User: The target is plastocyanin from Sphingobium: MGRFQSLATAIAGAALLAPPPAGATPRGHVVVIANMKFGPVPPHLKAGDTIIWINKDIIRHTATAKDQTFHVDLPPGGSGKTVVPGPGRHAFYCVYHPTMTGLLSASK

The starting nanobody, numbered sequentially along its chain, is: QVQLQESGGGLVQPGGSLRLSCAASGSGVRIILLGWYRQAPGKQREQVATINDVGVTDYADSVKGRFTISRDNAKNTVYLQMNSLKPEDTAVYYCNALTVDRGGRSAASWGQGTQVTVSS

Predicted starting complex, target first:
Amino acid sequence: MGRFQSLATAIAGAALLAPPPAGATPRGHVVVIANMKFGPVPPHLKAGDTIIWINKDIIRHTATAKDQTFHVDLPPGGSGKTVVPGPGRHAFYCVYHPTMTGLLSASK
Amino acid sequence: QVQLQESGGGLVQPGGSLRLSCAASGSGVRIILLGWYRQAPGKQREQVATINDVGVTDYADSVKGRFTISRDNAKNTVYLQMNSLKPEDTAVYYCNALTVDRGGRSAASWGQGTQVTVSS
């Protein structure tokens, strides 16, 4: 009988000592948040790639998947990273502005 | 890290009411979202209701008007008042917390779940 205690799977943004070697790096993708909207999400994301979220608004946002496969808190003017989840369509939103929504589609 | 303790589940007749509670505890993190998910047998876990650290709520369409989420910030406790319960509300209900630590790292935590059964 498993008692589920969620381990933090957050990717620490500090103290990265060295980048991965060239040619072995998962792809990085940028999503810009401005004017209370998520900008375009790239259409050909692969599971394991990185999304870099850039909050250009002067208010706090999040990018939070409804299925809880990713989440990032984004202070005003800040940025953060998530990992592209497994294959499928992942609706996401800002928890402070639930009508601010987006869709992330991932493949293997 | 955050620990979540759920209570309030049980067996209730259709049209009845239950109130779920979830106390959140932990140090070194700020809780920005608390909420409830549910999973019925053979179904995917689904979001039911959430409330953020400034009181903004979000509800699944299937529960709007029947369920109310609320939060006691002094106790870091979230409540789900479930009225007009239907058999299709039968599920294990999980408390969920989204936290941020001082380094800006986000994490999700889950409770053990509490069974809600709506049956004659």
């Amino acid at each position: 009988m498993g008692r589920f205690q969620s381990l933090a799977t957050a990717i620490a943004g500090a103290a990265l000592l060295a980048p991965p070697p060239a040619g072995a790096t998962p792809r990085g993708h940028v999503v810009v948040i401005a004017n209370m909207k998520f900008g375009p999400v790239p259409p050909h994301l692969k599971a394991g790639d990185t999304i870099i979220w850039i909050n250009k608004d002067i208010i706090r946002h999040t990018a939070t998947a409804k299925d809880q496969t990713f989440h990032v808190d984004l202070p005003p003017g800040g940025s953060g990273k998530t990992v592209v989840p497994g294959p499928g369509r992942h609706a996401f939103y800002c928890v402070y502005h639930p009508t601010m929504t987006g869709l992330l589609s991932a493949s293997k | 890290q955050v620990q979540l303790q759920e209570s309030g589940g049980g067996l209730v007749q259709p049209g009845g009411s239950l109130r779920l509670s979830c106390a959140a505890s932990g140090s070194g993190v700020r809780i920005i979202l608390l909420g409830w998910y549910r999973q019925a047998p053979g179904k995917q876990r689904e979001q039911v209701a959430t409330i953020n650290d400034v009181g903004v709520t979000d509800y699944a369409d299937s529960v709007k008007g029947r369920f109310t989420i609320s939060r006691d910030n002094a106790k870091n406790t979230v409540y789900l008042q479930m009225n007009s319960l239907k058999p299709e509300d039968t599920a294990v209900y999980y408390c969920n917390a989204l936290t941020v630590d001082r380094g800006g790292r986000s994490a999700a935590s889950w409770g053990q779940g509490t069974q809600v059964t709506v049956s004659s």

Expert: All structures and changes in binding discussed here are predicted, not measured.

User: If A108T were the only difference from the starting design, would predicted binding remain the same?

Expert: No, it would decrease. The binder's Ala108, in CDR3, just grazes the target's Gln68 and His71. With threonine there, the complex has no reliable modelled arrangement. A side chain that branches right beside the backbone may be awkward in this spot. The starting design remains the running best.

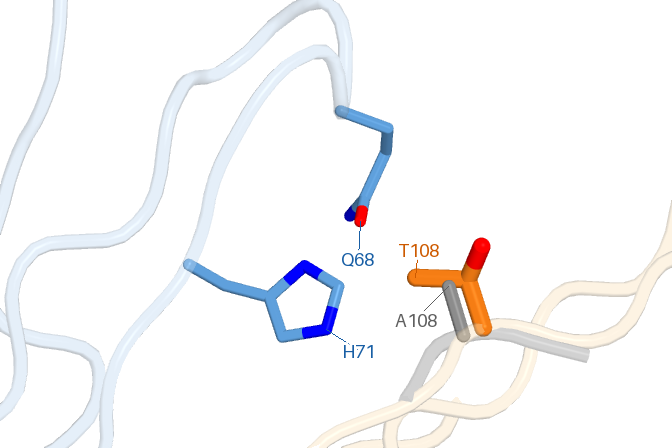
A108T, with the old side chain in gray, the new one in orange and the target's Gln68 and His71 in blue. Dashes in these pictures mark polar contacts in a single prediction; some don't hold up in repeat predictions, and the text doesn't count them.

User: I need a binder at least as good as the running best. Does the V54R variant clear that bar?

Expert: Yes, it is predicted to roughly match it. The binder's Val54, in CDR2, rests against the target's Tyr96, and arginine does too. Its long hydrocarbon stem can probably stand in for valine against the ring. With no clear gain, the substitution is not carried forward.

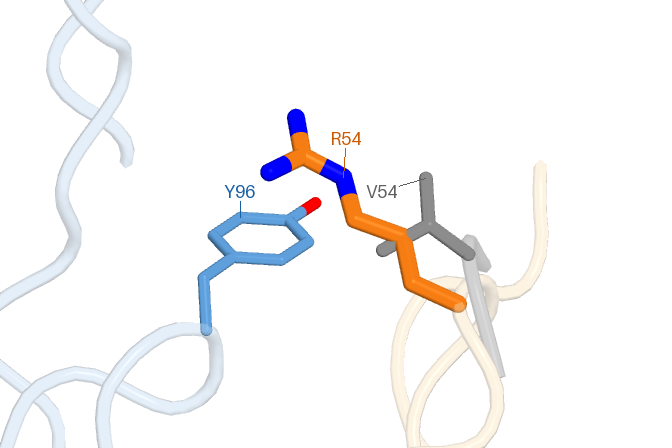
V54R beside the target's Tyr96.

User: If the variant with N96E and S109N were made, would it lose grip on the target?

Expert: Yes, its predicted grip would loosen greatly. In the binder's CDR3, Asn96 hydrogen-bonds to the target's Gln68, while Ser109 makes no consistent contact. The variant cannot be placed on the target with confidence. A longer, charged glutamate could spoil that hydrogen bond, but the two substitutions are not tested separately. Both are dropped.

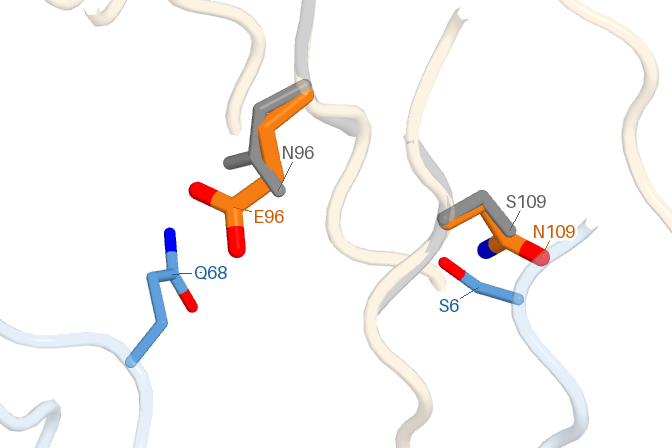
N96E and S109N laid onto the earlier design's pose, with the target's Ser6 and Gln68.

User: Identify the impact of N52D on the binding strength of this binder.

Expert: Predicted binding strength decreases sharply. The binder's Asn52, in CDR2, hydrogen-bonds to the backbone of the target's Val95 and lies against Tyr96. With aspartate, no dependable binding mode emerges. The two side chains are nearly the same shape, so the likely problem is a negative charge pressed against a largely nonpolar patch. Asn52 stays.

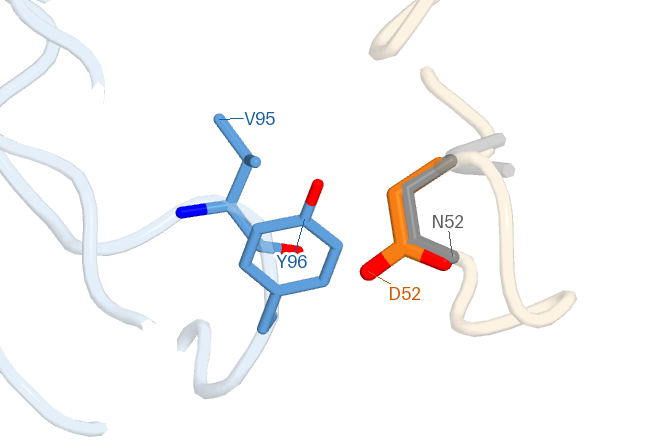
N52D laid onto the earlier design's pose, with the target's Val95 and Tyr96.

User: Classify the predicted effect of S106R on binding to the target as increased, decreased, or unchanged.

Expert: Decreased, by a wide margin. The binder's Ser106, in CDR3, sits against His71 on a strand of the target. Arginine leaves the placement of the binder uncertain, perhaps because a site that suits little serine cannot easily take such a long, charged side chain. The running best is unchanged.

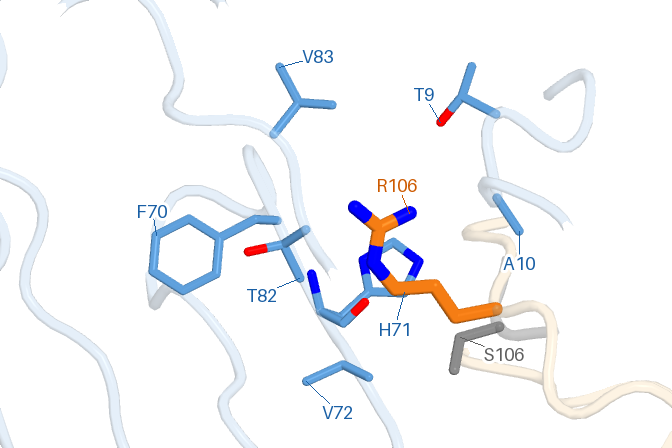
S106R laid onto the earlier design's pose, with target residues including Phe70, His71 and Val72.

User: What's the binding outcome of D58S together with A108P?

Expert: A predicted improvement. In the binder's CDR2, Asp58 forms a salt bridge with the target's Lys66 and touches Pro98. Serine gives up the bridge but keeps the Pro98 contact. In CDR3, Pro108 settles against the target's Gln68, which alanine only brushed.

Proline may add a snug contact while stiffening the loop, though neither substitution can be credited alone. The salt bridge is evidently dispensable in this combination. This variant becomes the running best.

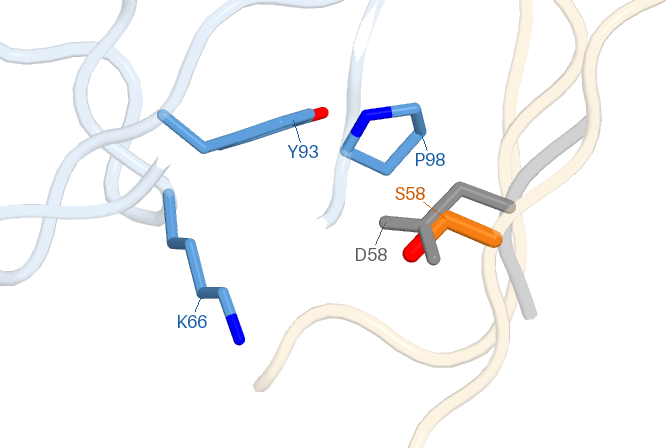
D58S, with the target's Lys66, Tyr93 and Pro98.

User: If L98T were the only difference from the running best, would binding remain the same?

Expert: No, it is predicted to decrease steeply. The binder's Leu98, in CDR3, lies against the target's His71, and with threonine the model finds no convincing complex. Threonine is shorter, more polar and branched nearer the backbone, so it probably cannot cover the histidine ring as leucine does. Leu98 is retained.

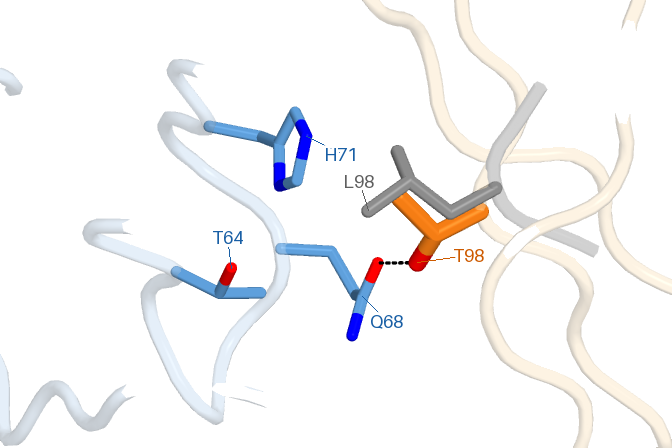
L98T, with the target's Thr64, Gln68 and His71.

User: I need a binder at least as good as the running best. Does the variant with I32P and L33V clear that bar?

Expert: No, it falls short in the prediction. Both positions are in the binder's CDR1. Ile32 leans on the target's His71, which proline scarcely reaches, while Val33 keeps the contact that Leu33 makes with the target's Val95. The binder's framework Tyr37 also stops nestling against the target's Gln68. Shrinking two neighboring hydrophobic residues may loosen the fit, but this variant does not separate their effects. Neither is kept.

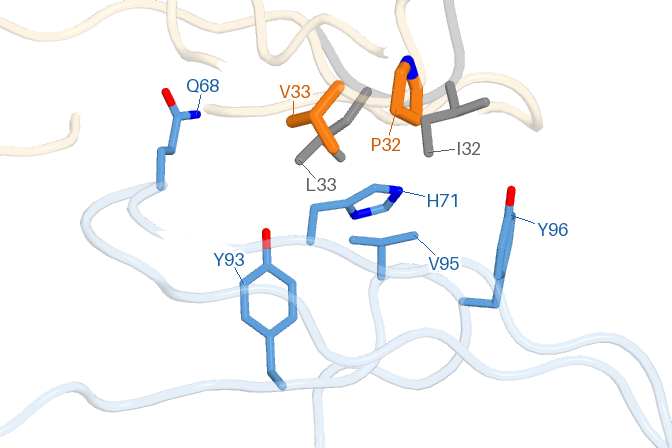
I32P and L33V, with target residues including Gln68, His71 and Val95.

User: If the N52S variant were made, would it lose grip on the target?

Expert: No, its modelled grip would tighten. Serine at binder position 52 gives up asparagine's hydrogen bond to the backbone of the target's Val95 but still touches Tyr96. The binder's Val56 now reaches Tyr96 as well. A smaller, neutral residue may let CDR2 close around the ring. Since serine also lacks that hydrogen bond, the earlier aspartate result looks more like a matter of charge. N52S joins the running best.

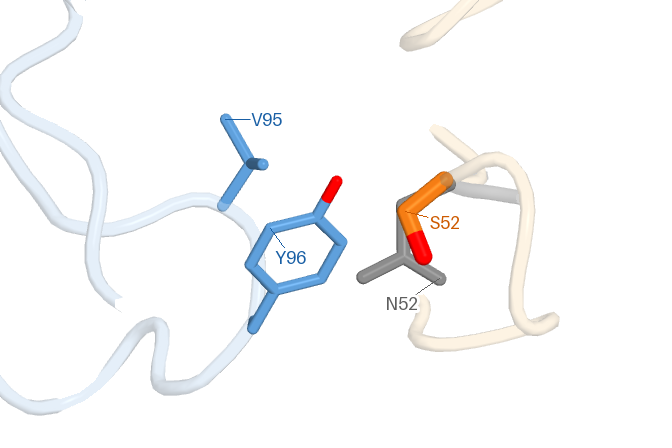
N52S beside the target's Val95 and Tyr96.

User: Identify the impact of V54R on binding strength, now in the context of this running best.

Expert: Predicted binding strength increases. The binder's Arg54 keeps valine's contact with the target's Tyr96, and the binder's Ser52 gains one with the target's Val95. Arginine also comes near the target's Arg60, a like-charge pairing that would normally be unfavorable.

The same substitution made little difference in the starting design, so its benefit seems to depend on the intervening changes, perhaps the nearby Ser52. V54R is carried forward.

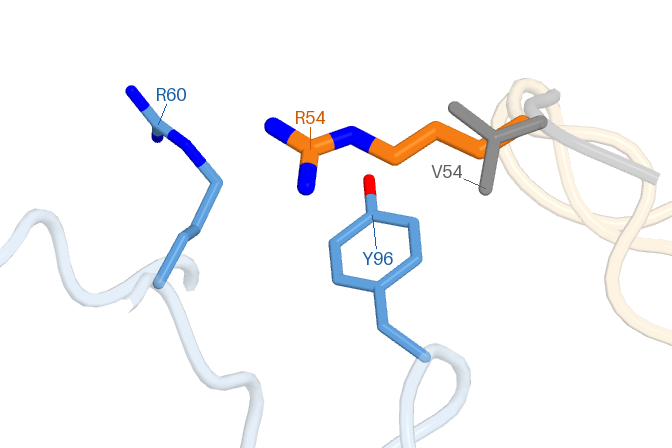
V54R, with the target's Arg60 and Tyr96.

User: Classify the predicted effect of L33V alone on binding to the target as increased, decreased, or unchanged.

Expert: Decreased. Valine still meets the target's Val95, as leucine does, but the binder's neighboring Ile32 loses touch with the target's His71. The shorter side chain may shift how CDR1 sits. It could also have contributed to the earlier decline alongside I32P, although the background differed. Leu33 stays.

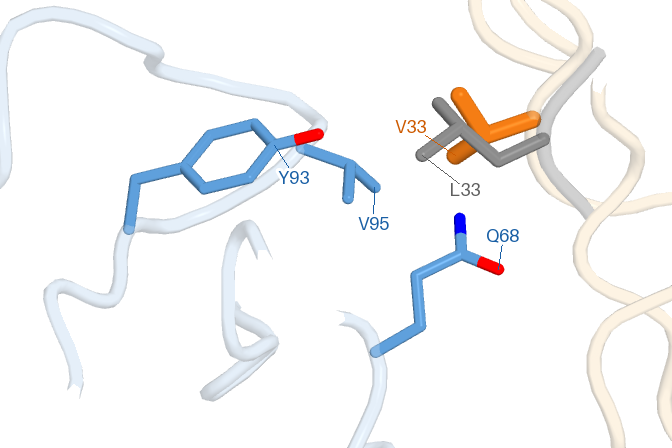
L33V, with the target's Gln68, Tyr93 and Val95.

User: What's the binding outcome of P108I?

Expert: A large predicted reduction. Isoleucine touches the target's Gln68 just as proline does, yet the binder's Ile32 comes away from the target's His71, and its Leu98 from Gln68. Like the threonine tried here earlier, isoleucine branches beside the backbone. This suggests that the position needs a compact shape that lets its neighbors reach the target. Pro108 is retained.

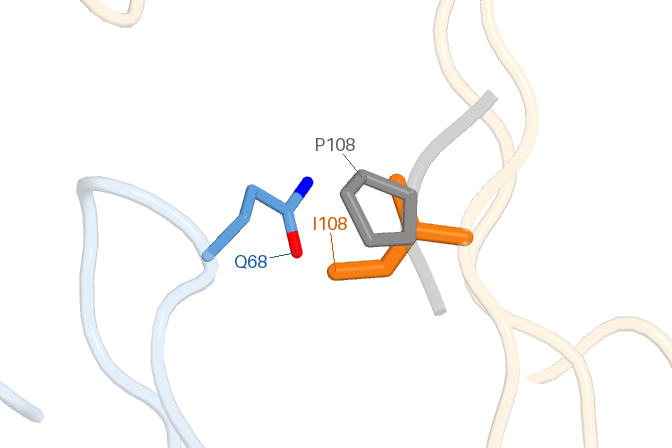
P108I beside the target's Gln68.

User: If S106K were the only difference from the running best, would predicted binding remain the same?

Expert: No, it would decrease. Lysine preserves serine's contact with the target's His71, but the binder's Leu98 no longer reaches the target's Gln68. Together with the arginine result, this suggests that a long, positive side chain at binder position 106 disturbs the seating of CDR3. The running best keeps serine.

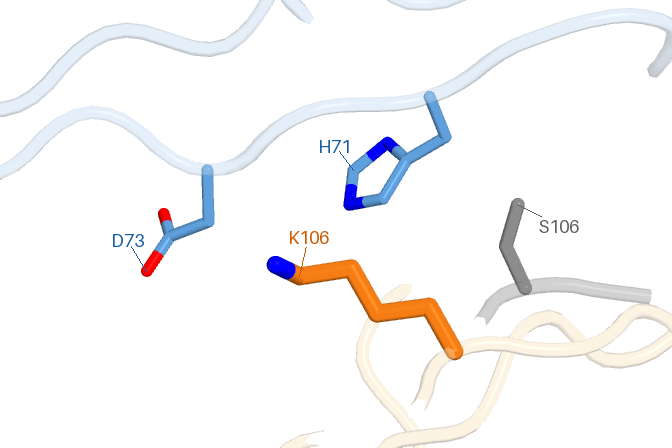
S106K, with the target's His71 and Asp73.

User: I need a binder at least as good as the running best. Does the variant with I32V and N96F clear that bar?

Expert: No, it is predicted to fall far short. The binder's Ile32 contacts the target's His71, and its Asn96 hydrogen-bonds to the target's Gln68. With both replaced, no trustworthy arrangement is found. Valine has less reach than isoleucine, and phenylalanine's bulky ring cannot supply that hydrogen bond. Either or both could be responsible, and neither is adopted.

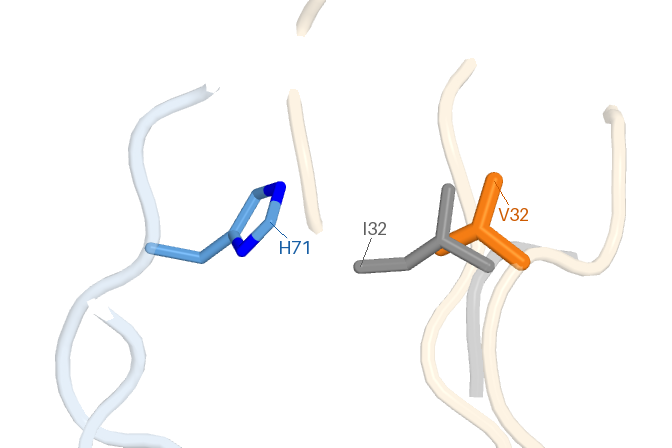
I32V laid onto the earlier design's pose, with the target's His71.

User: If the variant with S52T and S106N were made, would it lose grip on the target?

Expert: Yes, its grip is expected to loosen considerably. The binder's Thr52 still touches the target's Val95 and Tyr96, and its Asn106 still touches His71. The binder's framework Trp110 even gains a contact with the target's Gln68, so the contacts do not explain the drop. Both substitutions enlarge a serine and might strain a close fit, but their shares are unknown. Both serines stay.

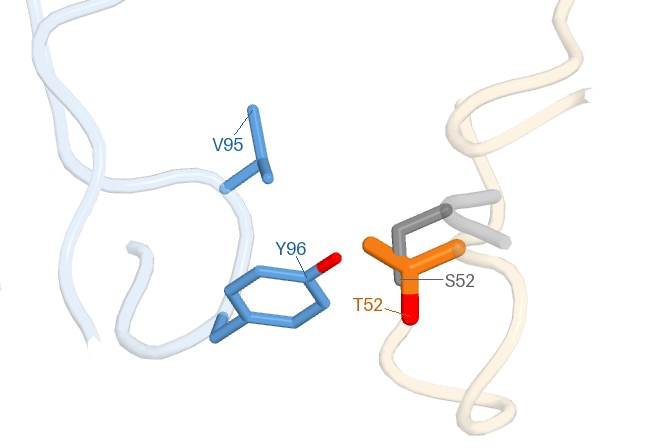
S52T, with the target's Val95 and Tyr96.

User: Identify the impact of V56T on the binding strength of this binder.

Expert: Predicted binding strength is essentially unaffected. The binder's Val56, in CDR2, lies against the target's Tyr96 and Pro98, and threonine keeps both contacts. It has almost the same shape, with a hydroxyl in place of a methyl, so shape may matter more here than a fully nonpolar surface. The running best keeps valine.

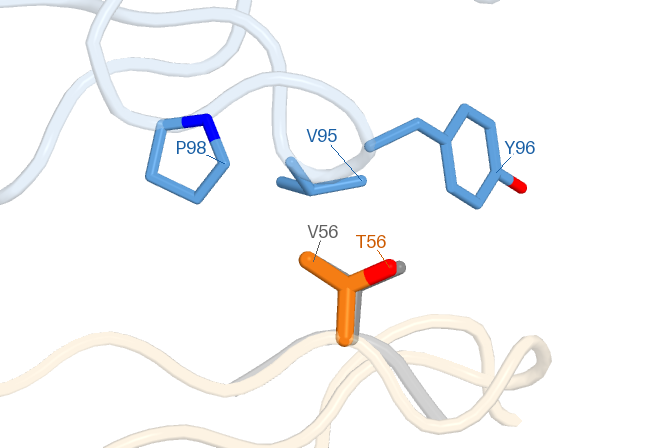
V56T, with the target's Val95, Tyr96 and Pro98.

User: Classify the predicted effect of L98I on binding to the target as increased, decreased, or unchanged.

Expert: Decreased. Isoleucine touches the target's Gln68 and His71, as leucine does, but the binder's Pro108 loses Gln68. Elsewhere, the binder's Asp53 comes to rest against the target's Tyr96, and its Arg30 forms a salt bridge with the target's Asp73 while approaching the like-charged Arg60.

The binder seems to resettle without recovering the loss. Isoleucine and threonine both branch closer to the backbone than leucine, so shape probably matters here as well as hydrophobicity. Leu98 stays.

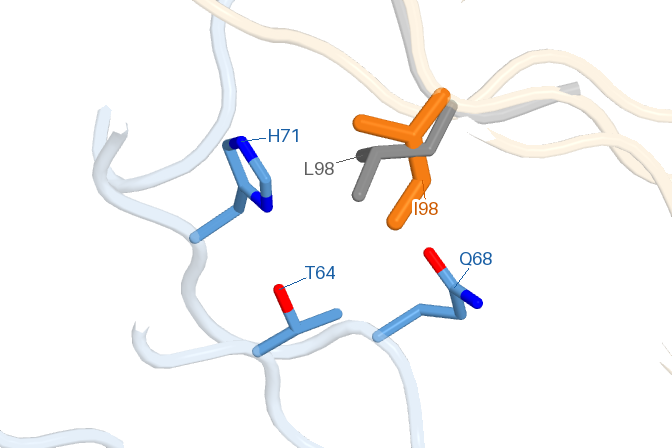
L98I, with the old binder laid onto the new pose and the target's Thr64, Gln68 and His71.

User: Which design is best overall, and what does this target want from a binder?

Expert: The best carries N52S, V54R, D58S and A108P. It is predicted to bind far better than the start, with a confidently modelled interface.

Its sequence is: QVQLQESGGGLVQPGGSLRLSCAASGSGVRIILLGWYRQAPGKQREQVATISDRGVTSYADSVKGRFTISRDNAKNTVYLQMNSLKPEDTAVYYCNALTVDRGGRSAPSWGQGTQVTVSS

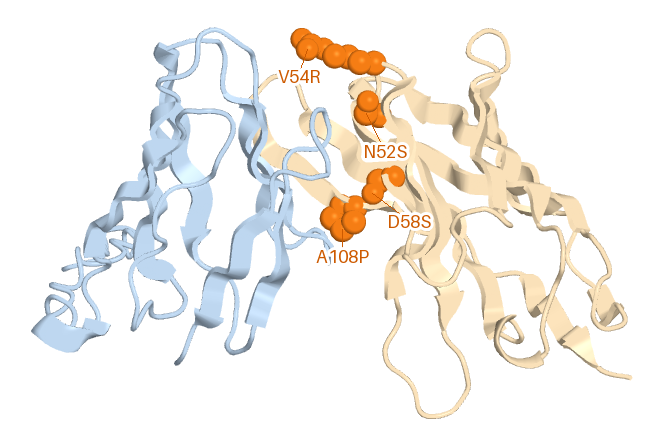
The whole final complex, with the target in pale blue, the binder in pale orange and side chains that differ from the start as orange spheres.

The predictions favor a close fit over two areas of the target. Around its Gln68 and His71, the binder does best with hydrophobic Ile32 and Leu98, small Ser106, compact Pro108 and a hydrogen-bonding Asn96. The evidence for Ile32, Asn96 and the gain from Pro108 comes partly or wholly from paired substitutions.

Along the target's loop bearing Val95, Tyr96 and Pro98, they favor a binder with leucine at 33, small neutral serine at 52, arginine at 54 in the improved background, and valine or threonine at 56. Serine serves at 58 without a salt bridge.

The best design also retains hydrogen bonds from residues that were never varied: Asp53 to the target's Tyr96, framework Gln47 to its Tyr93, and framework Tyr37 to its Gln68 and the backbone of Lys66.

In the binder, the predictions argue against a negative charge at 52, long positive side chains at 106, and side chains that branch beside the backbone at 33, 98 or 108, even when they keep the original residue's contacts.